The target is a tail assembly chaperone from Streptomyces.

Target sequence: MATVVSTADYTQKIAEDIPARIGSVSMTARCPKDVVWNELAKRHEAGDTSGSESMLMYLSAAIFGTDNGEKIRAMLDDPDNREVTYTSLGGVIGYLVEKWGPEAQAHFEALQAGTGNRQARRLAAKKTTAKKTAAKQVPRKRAAASRR

Starting binder: SMTVRDRIQLARILLRFNRYNYYIQVFRVREAVRSGRISEDEGSRIIRELRRAARRTMRSLRKDLRELEAQQ

Predicted starting complex, target first:
């Protein structure tokens, strides 16, 4: 059986995809890549006061996909769609961010406990030699905290 | 159009993405160090700049939040 080598096989998954429903439309929410956040930060620093709606729409398209972002705009603009509002959409996105944030933070903390701390301790040991006051912070409890 | 309450909600969402983005960026730098693509010293320098940028964005968003909350 031939195996296709893919960038997907080498992507470290930091946050899970989440099934969502916006109005009557089912969608898959994907945690945005860093380039999305970089763009959002740029738009925010530009200070456009009308930009809040634009930023929310950009974020929606990044999370749900461009086609679904357009469906969300259509539902927001539909006066007969009482369910999909900026409030309810923001609620869904707020939920997604709450779910993704702890996963990303847990992943970052696991890296610090496993790799970052090892290197920092090697550098500190090289500098101070035996003064391992490690602050009595029992590093093994923190090293074992690769929990979320 | 978005209410003041909706804009507050968005600002809080953006604050959380700012922190999440910082975690991802640091993770990528540390992978580059581990794989040998950059040195430990260069990785540390990049991480300091990433933290500084994340803190600037955080402060800006918190300022927006205070101003929005004053409008309620």

Nothing here has been measured: the structures and all effects on binding are computed predictions.

Trial 1 makes the substitutions S1V and Q9H, and the result is a far poorer predicted binder than the start. The binder's Val1 gains a backbone hydrogen bond to target Glu53, and His9 lies against target Gly90 as the glutamine did. Nearby, though, binder Met2 leaves target Leu56, and binder Arg7 loses its hydrogen bonds to target Thr49 and Ser52. A disturbed N-terminal region may cost more than the new bond supplies. The starting sequence remains the working design.

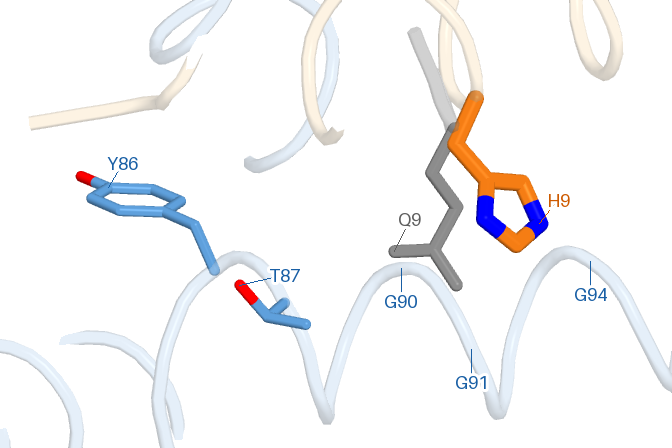
Q9H near target Thr87 and Gly90, with the old side chain in gray, the new one in orange and target residues in blue. These views use one predicted model apiece and draw its polar contacts as dashes; a bond that most other predictions lack is treated as absent in the text.

Trial 2 pairs N18W with R28E, and the predicted effect is negative. Binder Trp18 covers target Trp37, Asn38 and Ala41 but gives up the asparagine's hydrogen bond to Trp37. At binder position 28, a salt bridge with target Asp34 becomes two negative charges close together. The pose shifts, and either the added bulk or the repulsion could be responsible.

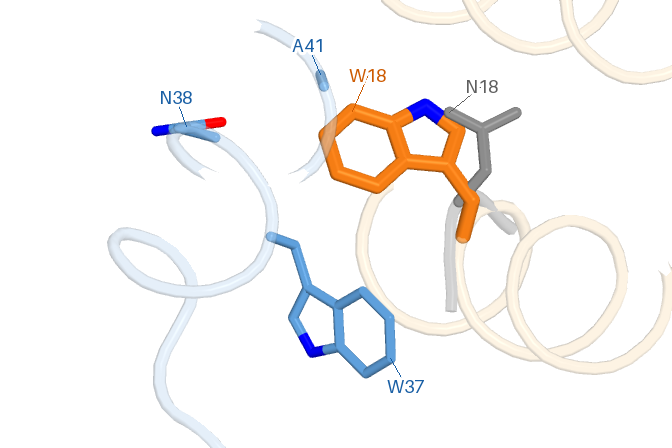
N18W beside target Trp37, Asn38 and Ala41.

Trial 3, L10R with Y23R, scores far below the working design. The binder can no longer be placed reliably, so there are no new contacts to read. Its Leu10 had rested on target Ser52, and its Tyr23 on target Ala104, Gln105 and Phe108. Burying charge on these uncharged surfaces is plausibly expensive, since arginine must shed water to get there.

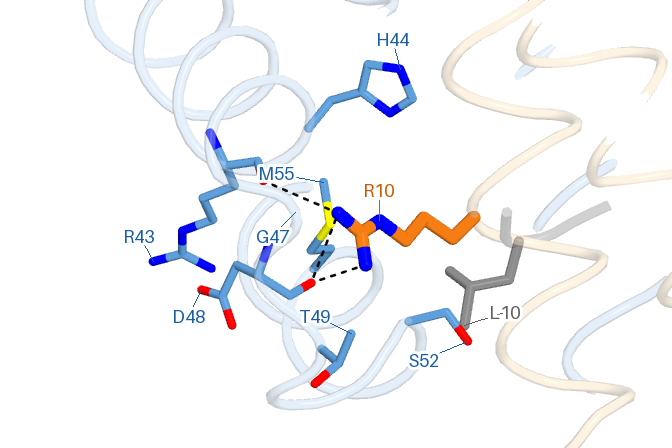
L10R with target residues including His44, Ser52 and Met55.

Trial 4 combines I13T and L61A, which the calculation strongly disfavors. Again no dependable pose emerges. Binder Ile13 had covered target Gly90, Ile93 and Gly94, while binder Leu61 met target His44. Helical glycines leave a shallow hollow that a nonpolar side chain can fill. Both substitutions remove nonpolar surface, a likely cause, though their shares cannot be separated.

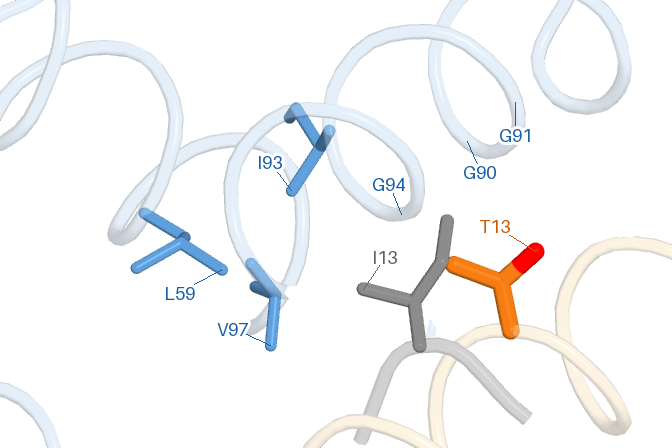
I13T facing target Gly90, Ile93 and Gly94.

Trial 5 introduces N21H and I24R and gives a better predicted binder. The binder's His21 keeps the asparagine's contacts with target Asp34 and Trp37 and adds a hydrogen bond to Asn38. Binder position 24 moves from target Ile14 to Ala104. Elsewhere, binder Arg30 gains a hydrogen bond to target Gln112, while binder Asn18 loses its bond to Trp37. A ring that can both pack and hydrogen bond may suit this mixed surface, but the credit belongs to the pair. Both enter the working design.

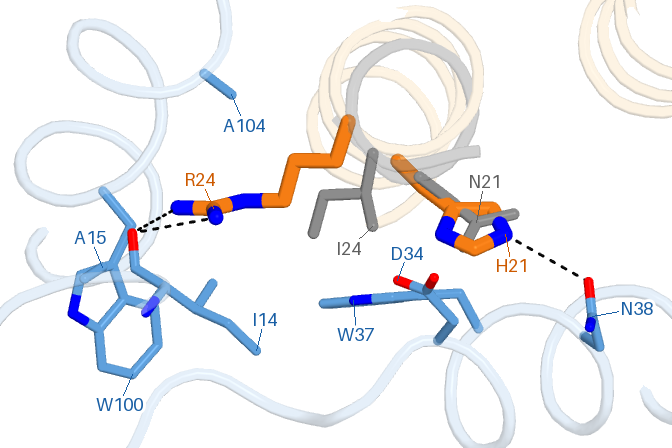
I24R and N21H among target Ile14, Asp34, Trp37, Asn38 and Ala104.

Trial 6 is F17L alone, and its predicted effect is positive. Binder Leu17 touches the same target residues as the phenylalanine: Trp37, Leu59 and Val97. Binder Arg30 also loses its bond to target Gln112, so the contacts do not explain the gain. Perhaps leucine fits this hydrophobic pocket with less strain than a rigid ring. Leu17 is carried forward.

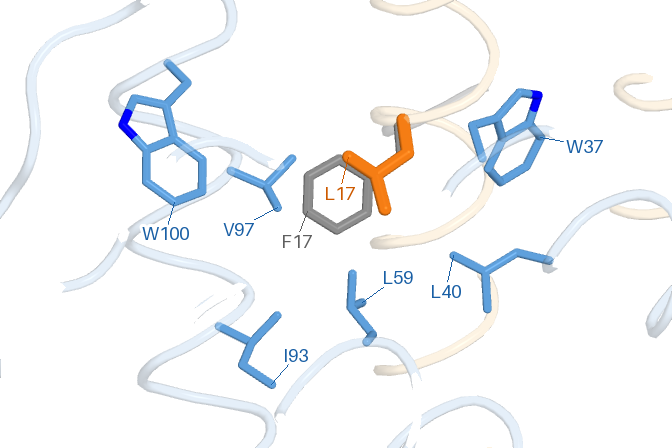
F17L surrounded by target Trp37, Leu59 and Val97.

With R16Y and L17I, trial 7 scores far below the working design. Binder Tyr16 meets target Val97 and Gly101 but cannot keep the arginine's salt bridge to Glu98. Binder Ile17 retains only Trp37 of its three target partners, and the pose moves. Isoleucine branches closer to the backbone than leucine and may reach across the pocket less well, although the lost charge pair could matter as much.

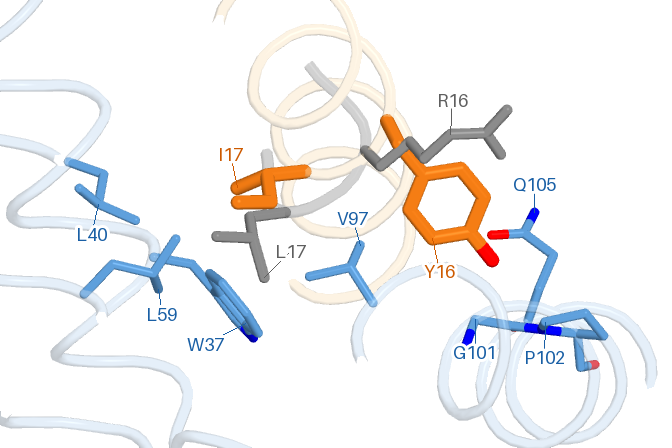
R16Y and L17I with target Trp37, Leu59, Val97 and Gly101.

Trial 8 brings in Y20L and D64L and is favored by the calculation. Binder Tyr20 had pressed on target Val97, Gly101 and Ala104, whereas Leu20 only brushes that region. On the binder's second helix, Leu64 settles against target His44, which the aspartate hardly reached, and binder Leu14 picks up target Leu40. Less crowding at one site or more nonpolar contact at the other could explain the result. The working design takes both substitutions.

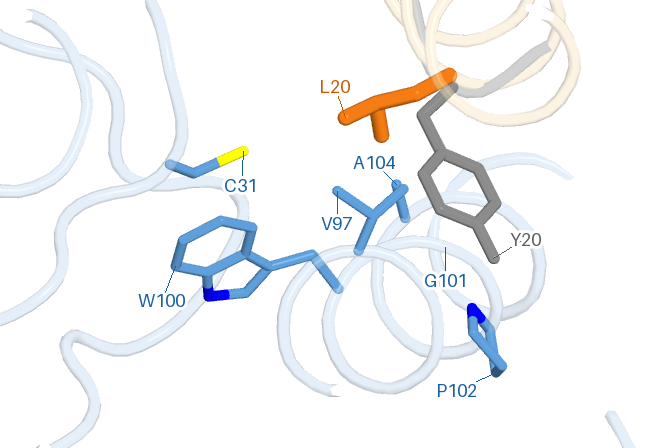
Y20L near target Cys31, Trp100, Gly101 and Ala104.

Trial 9 tries F27G and R30V, and the predicted effect is about neutral. Removing the binder's Phe27 ring gives up packing against target Gln12 and Leu111. Meanwhile, binder position 30 switches from target Gln112 to Leu111, and binder Leu20 gains target Cys31. Either the ring contributes little or these contacts compensate. Neither substitution is kept.

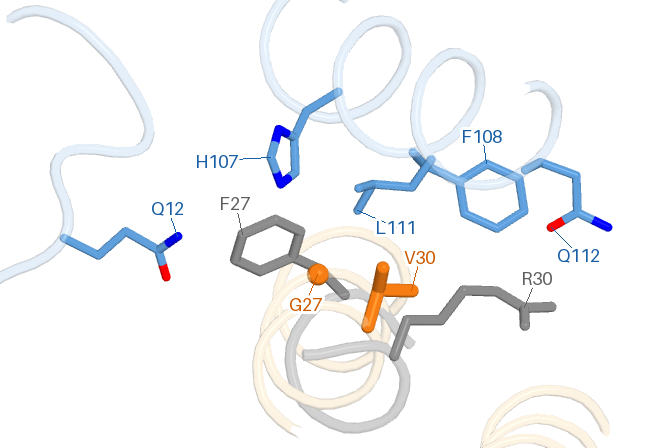
F27G and R30V opposite target Gln12, His107, Leu111 and Gln112.

Trial 10, Q9H plus R28K, yields a poorer predicted binder. Binder Lys28 preserves the salt bridge with target Asp34, but His9 has no lasting contact where the glutamine lay on target Gly90. Suspicion falls on Q9H, which also appeared in trial 1, though neither trial tests it alone.

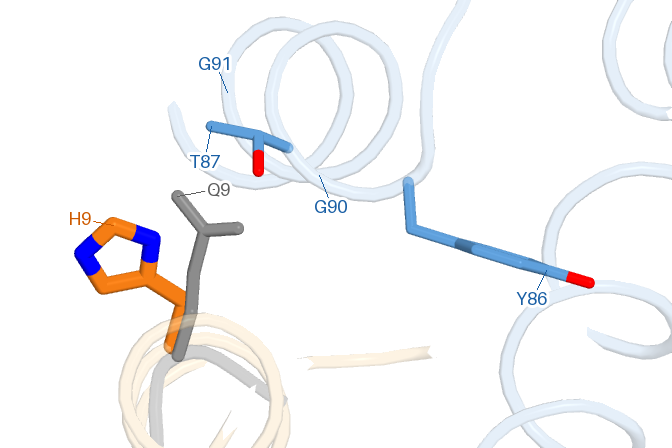
Q9H beside target Tyr86, Thr87, Gly90 and Gly91.

Trial 11 makes the single substitution R28H and scores about level with the working design. Binder His28 merely grazes target Gln12 and Asp34, so the salt bridge is gone. Other contacts appear, including binder Arg24 against Asp34 and binder Ile13 against target Val97. That bridge therefore looks dispensable here, perhaps because another arginine is close to the same aspartate. Arg28 stays.

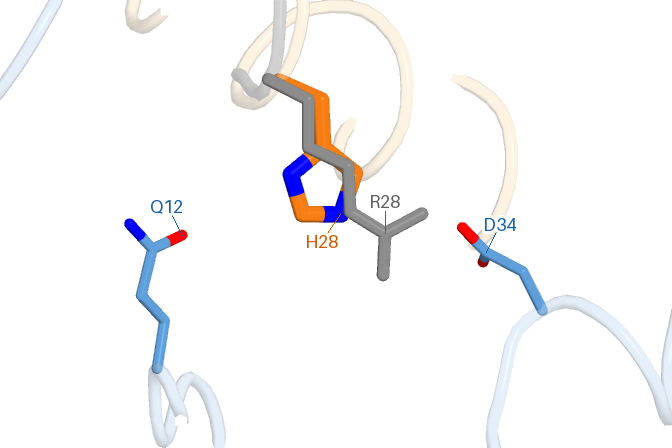
R28H with target Gln12 and Asp34.

In trial 12, L10Y and R34Q have a negative predicted effect. Binder Tyr10 contacts target Ser52 and Met55 as leucine did, but binder Met2 loses target Leu56. Binder position 34 has no stable target contact before or after. The tyrosine is thus the likelier cause, possibly because its hydroxyl is awkward to bury, though an indirect effect of R34Q is not excluded.

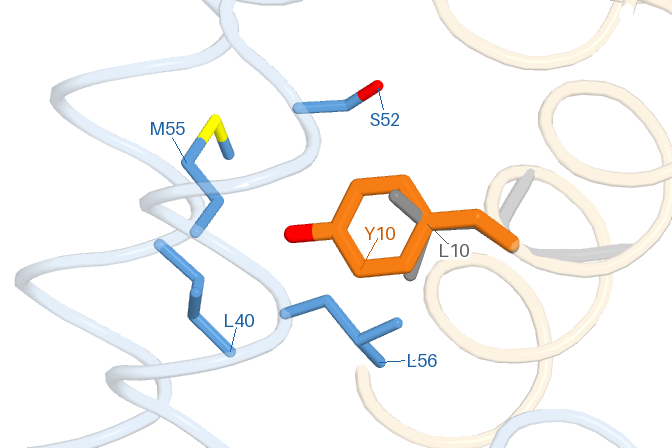
L10Y near target Ser52, Met55 and Leu56, with the old binder laid onto the new pose.

Trial 13 tests E31M, which leaves predicted binding essentially unchanged. Binder Glu31 only skims target Leu111, and methionine finds no steady partner. Binder Phe27 gains target Phe108 and binder Arg30 bonds to target Gln112, with no net benefit. Position 31 seems to lie outside the useful interface, and the glutamate is retained.

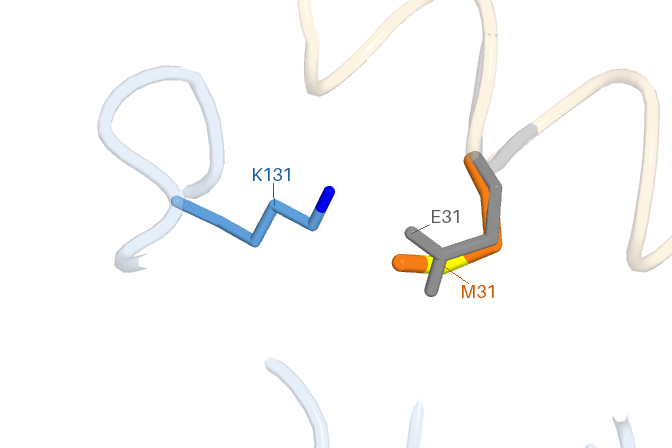
E31M and target Lys131, with the old binder superimposed on the new pose.

Trial 14 combines Q9R with R24I and is disfavored. Binder Arg9 hydrogen bonds to the backbone of target Thr87 and lies across Gly90 and Gly91, more contact than the glutamine made. In the working design, however, binder Arg24 now packs against target Ile14, bonds to the backbone of Pro32 and forms a salt bridge with Asp34. Isoleucine keeps only the Ile14 contact, so the lost polar interactions probably outweigh anything Arg9 adds.

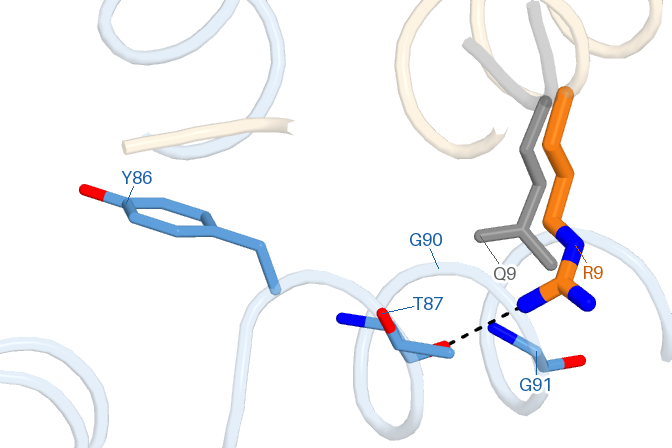
Q9R alongside target Thr87, Gly90 and Gly91.

Trial 15, F27Y, is neither favored nor disfavored. Binder Tyr27 keeps target Gln12 and Leu111 and adds His107. Together with trial 9, this suggests a tolerant position where extra contact buys little. The working design keeps Phe27.

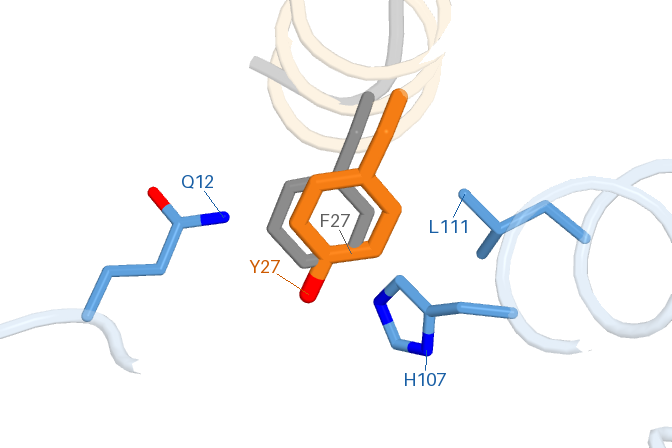
F27Y against target Gln12, His107 and Leu111.

Trial 16 applies L20Y and R24E, producing a far poorer predicted binder. Binder Tyr20 returns to target Val97 and Gly101. Binder Glu24 still touches target Ile14 but loses the interactions with Pro32 and Asp34, and the pose shifts. A carboxylate cannot donate a hydrogen bond to a backbone carbonyl and should repel aspartate, which fits a preference for arginine here. The restored tyrosine may contribute too.

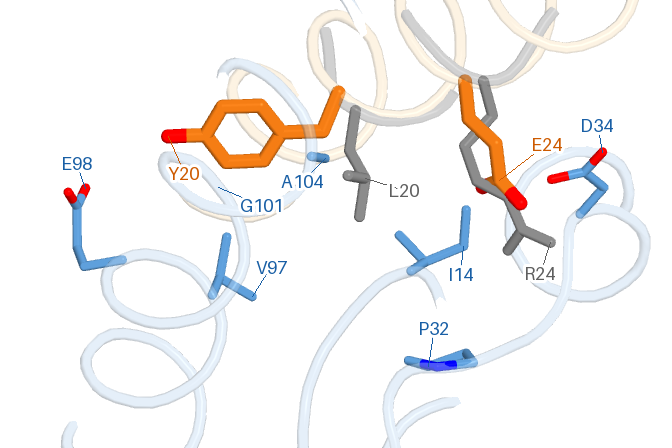
R24E and L20Y with target Ile14, Pro32, Asp34, Val97 and Gly101.

For trial 17, I13Q with F27N, the predicted effect is strongly negative. No trustworthy bound arrangement is found. Binder Ile13 had sat on target Ile93 and Gly94, and binder Phe27 on target Gln12 and Leu111. Position 27 has tolerated even glycine, whereas both variants with a polar residue at 13 lose their pose, so I13Q is the more probable cause.

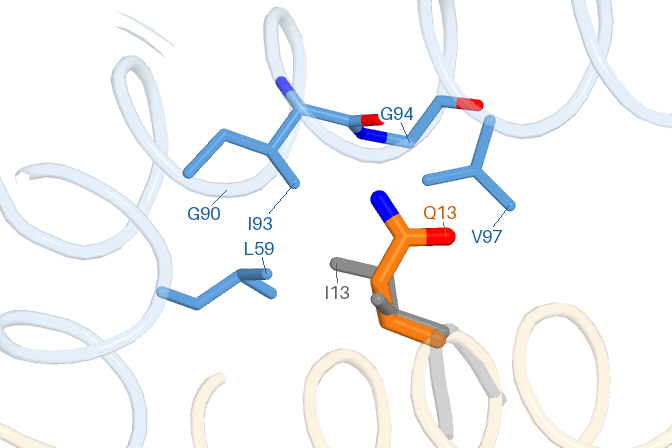
I13Q near target Gly90, Ile93 and Gly94, with the variant laid onto the earlier design's pose.

Trial 18 makes L10F, V26S, V29A and R30L together and scores above the working design. Binder Phe10 keeps target Ser52 and Met55 and extends to Leu56. Binder Leu30 covers target Phe108, Leu111 and Gln112, where arginine met only Gln112. The binder's Ser26 still touches Phe108, and its position 29 remains off the interface. Broader nonpolar packing at 10 and 30 is a reasonable explanation, though no substitution is isolated. All four are kept.

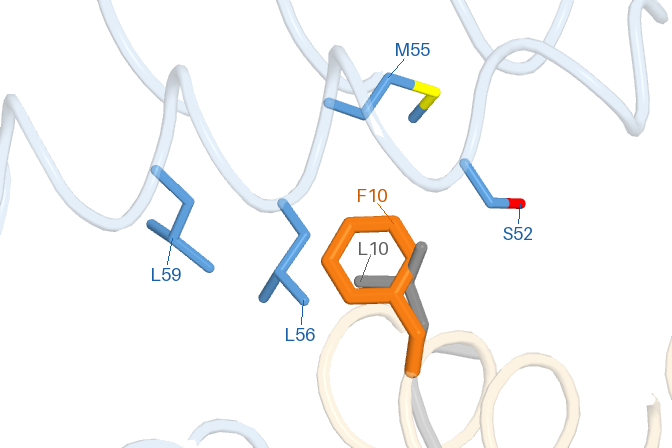
L10F with target Ser52, Met55, Leu56 and Leu59.

That design is the best overall, a far better predicted binder than the start, with a confidently modelled interface. It carries L10F, F17L, Y20L, N21H, I24R, V26S, V29A, R30L and D64L.

Final binder: SMTVRDRIQFARILLRLNRLHYYRQSFRALEAVRSGRISEDEGSRIIRELRRAARRTMRSLRKLLRELEAQQ

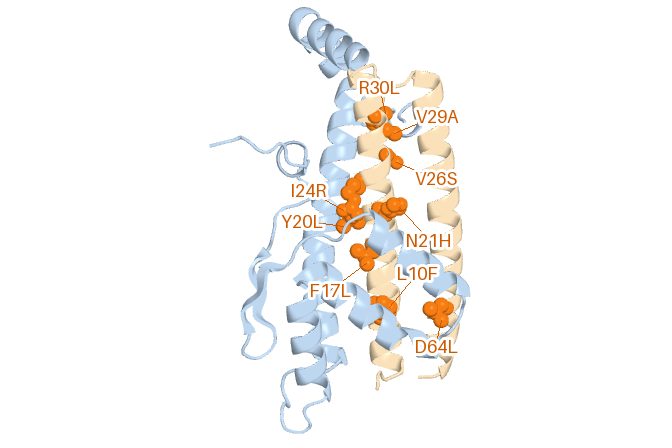
The final complex, with the target in pale blue, the binder in pale orange and side chains that differ from the start as orange spheres.

Against this target, the predictions favor a nonpolar stripe along the binder's first helix: Phe10 on target Met55 and Leu56, Ile13 over target Gly90, Ile93 and Gly94, and Leu14 and Leu17 around target Trp37. Shape appears to matter more than bulk, since leucine over phenylalanine at 17 is the only gain traced to a single substitution. Leucines also feature in favored combinations at binder positions 20 (by target Cys31 and Trp100), 30 (by target Phe108 and Leu111) and 64 (by target His44).

Around that stripe, the favored designs match the target's acidic residues. Binder Arg16 pairs with target Glu98, while binder His21 and Arg24 engage target Asp34, with the arginine also reaching the backbone of target Pro32. Binder positions 27, 28 and 31 look more forgiving.

On the evidence of paired substitutions, the predictions argue against polar residues at binder position 13, arginine at 10 or 23, tyrosine at 10, histidine at 9, isoleucine at 17 and tryptophan at 18. They also disfavor giving up the binder's Arg16 or Arg24, or placing a negative charge beside target Asp34.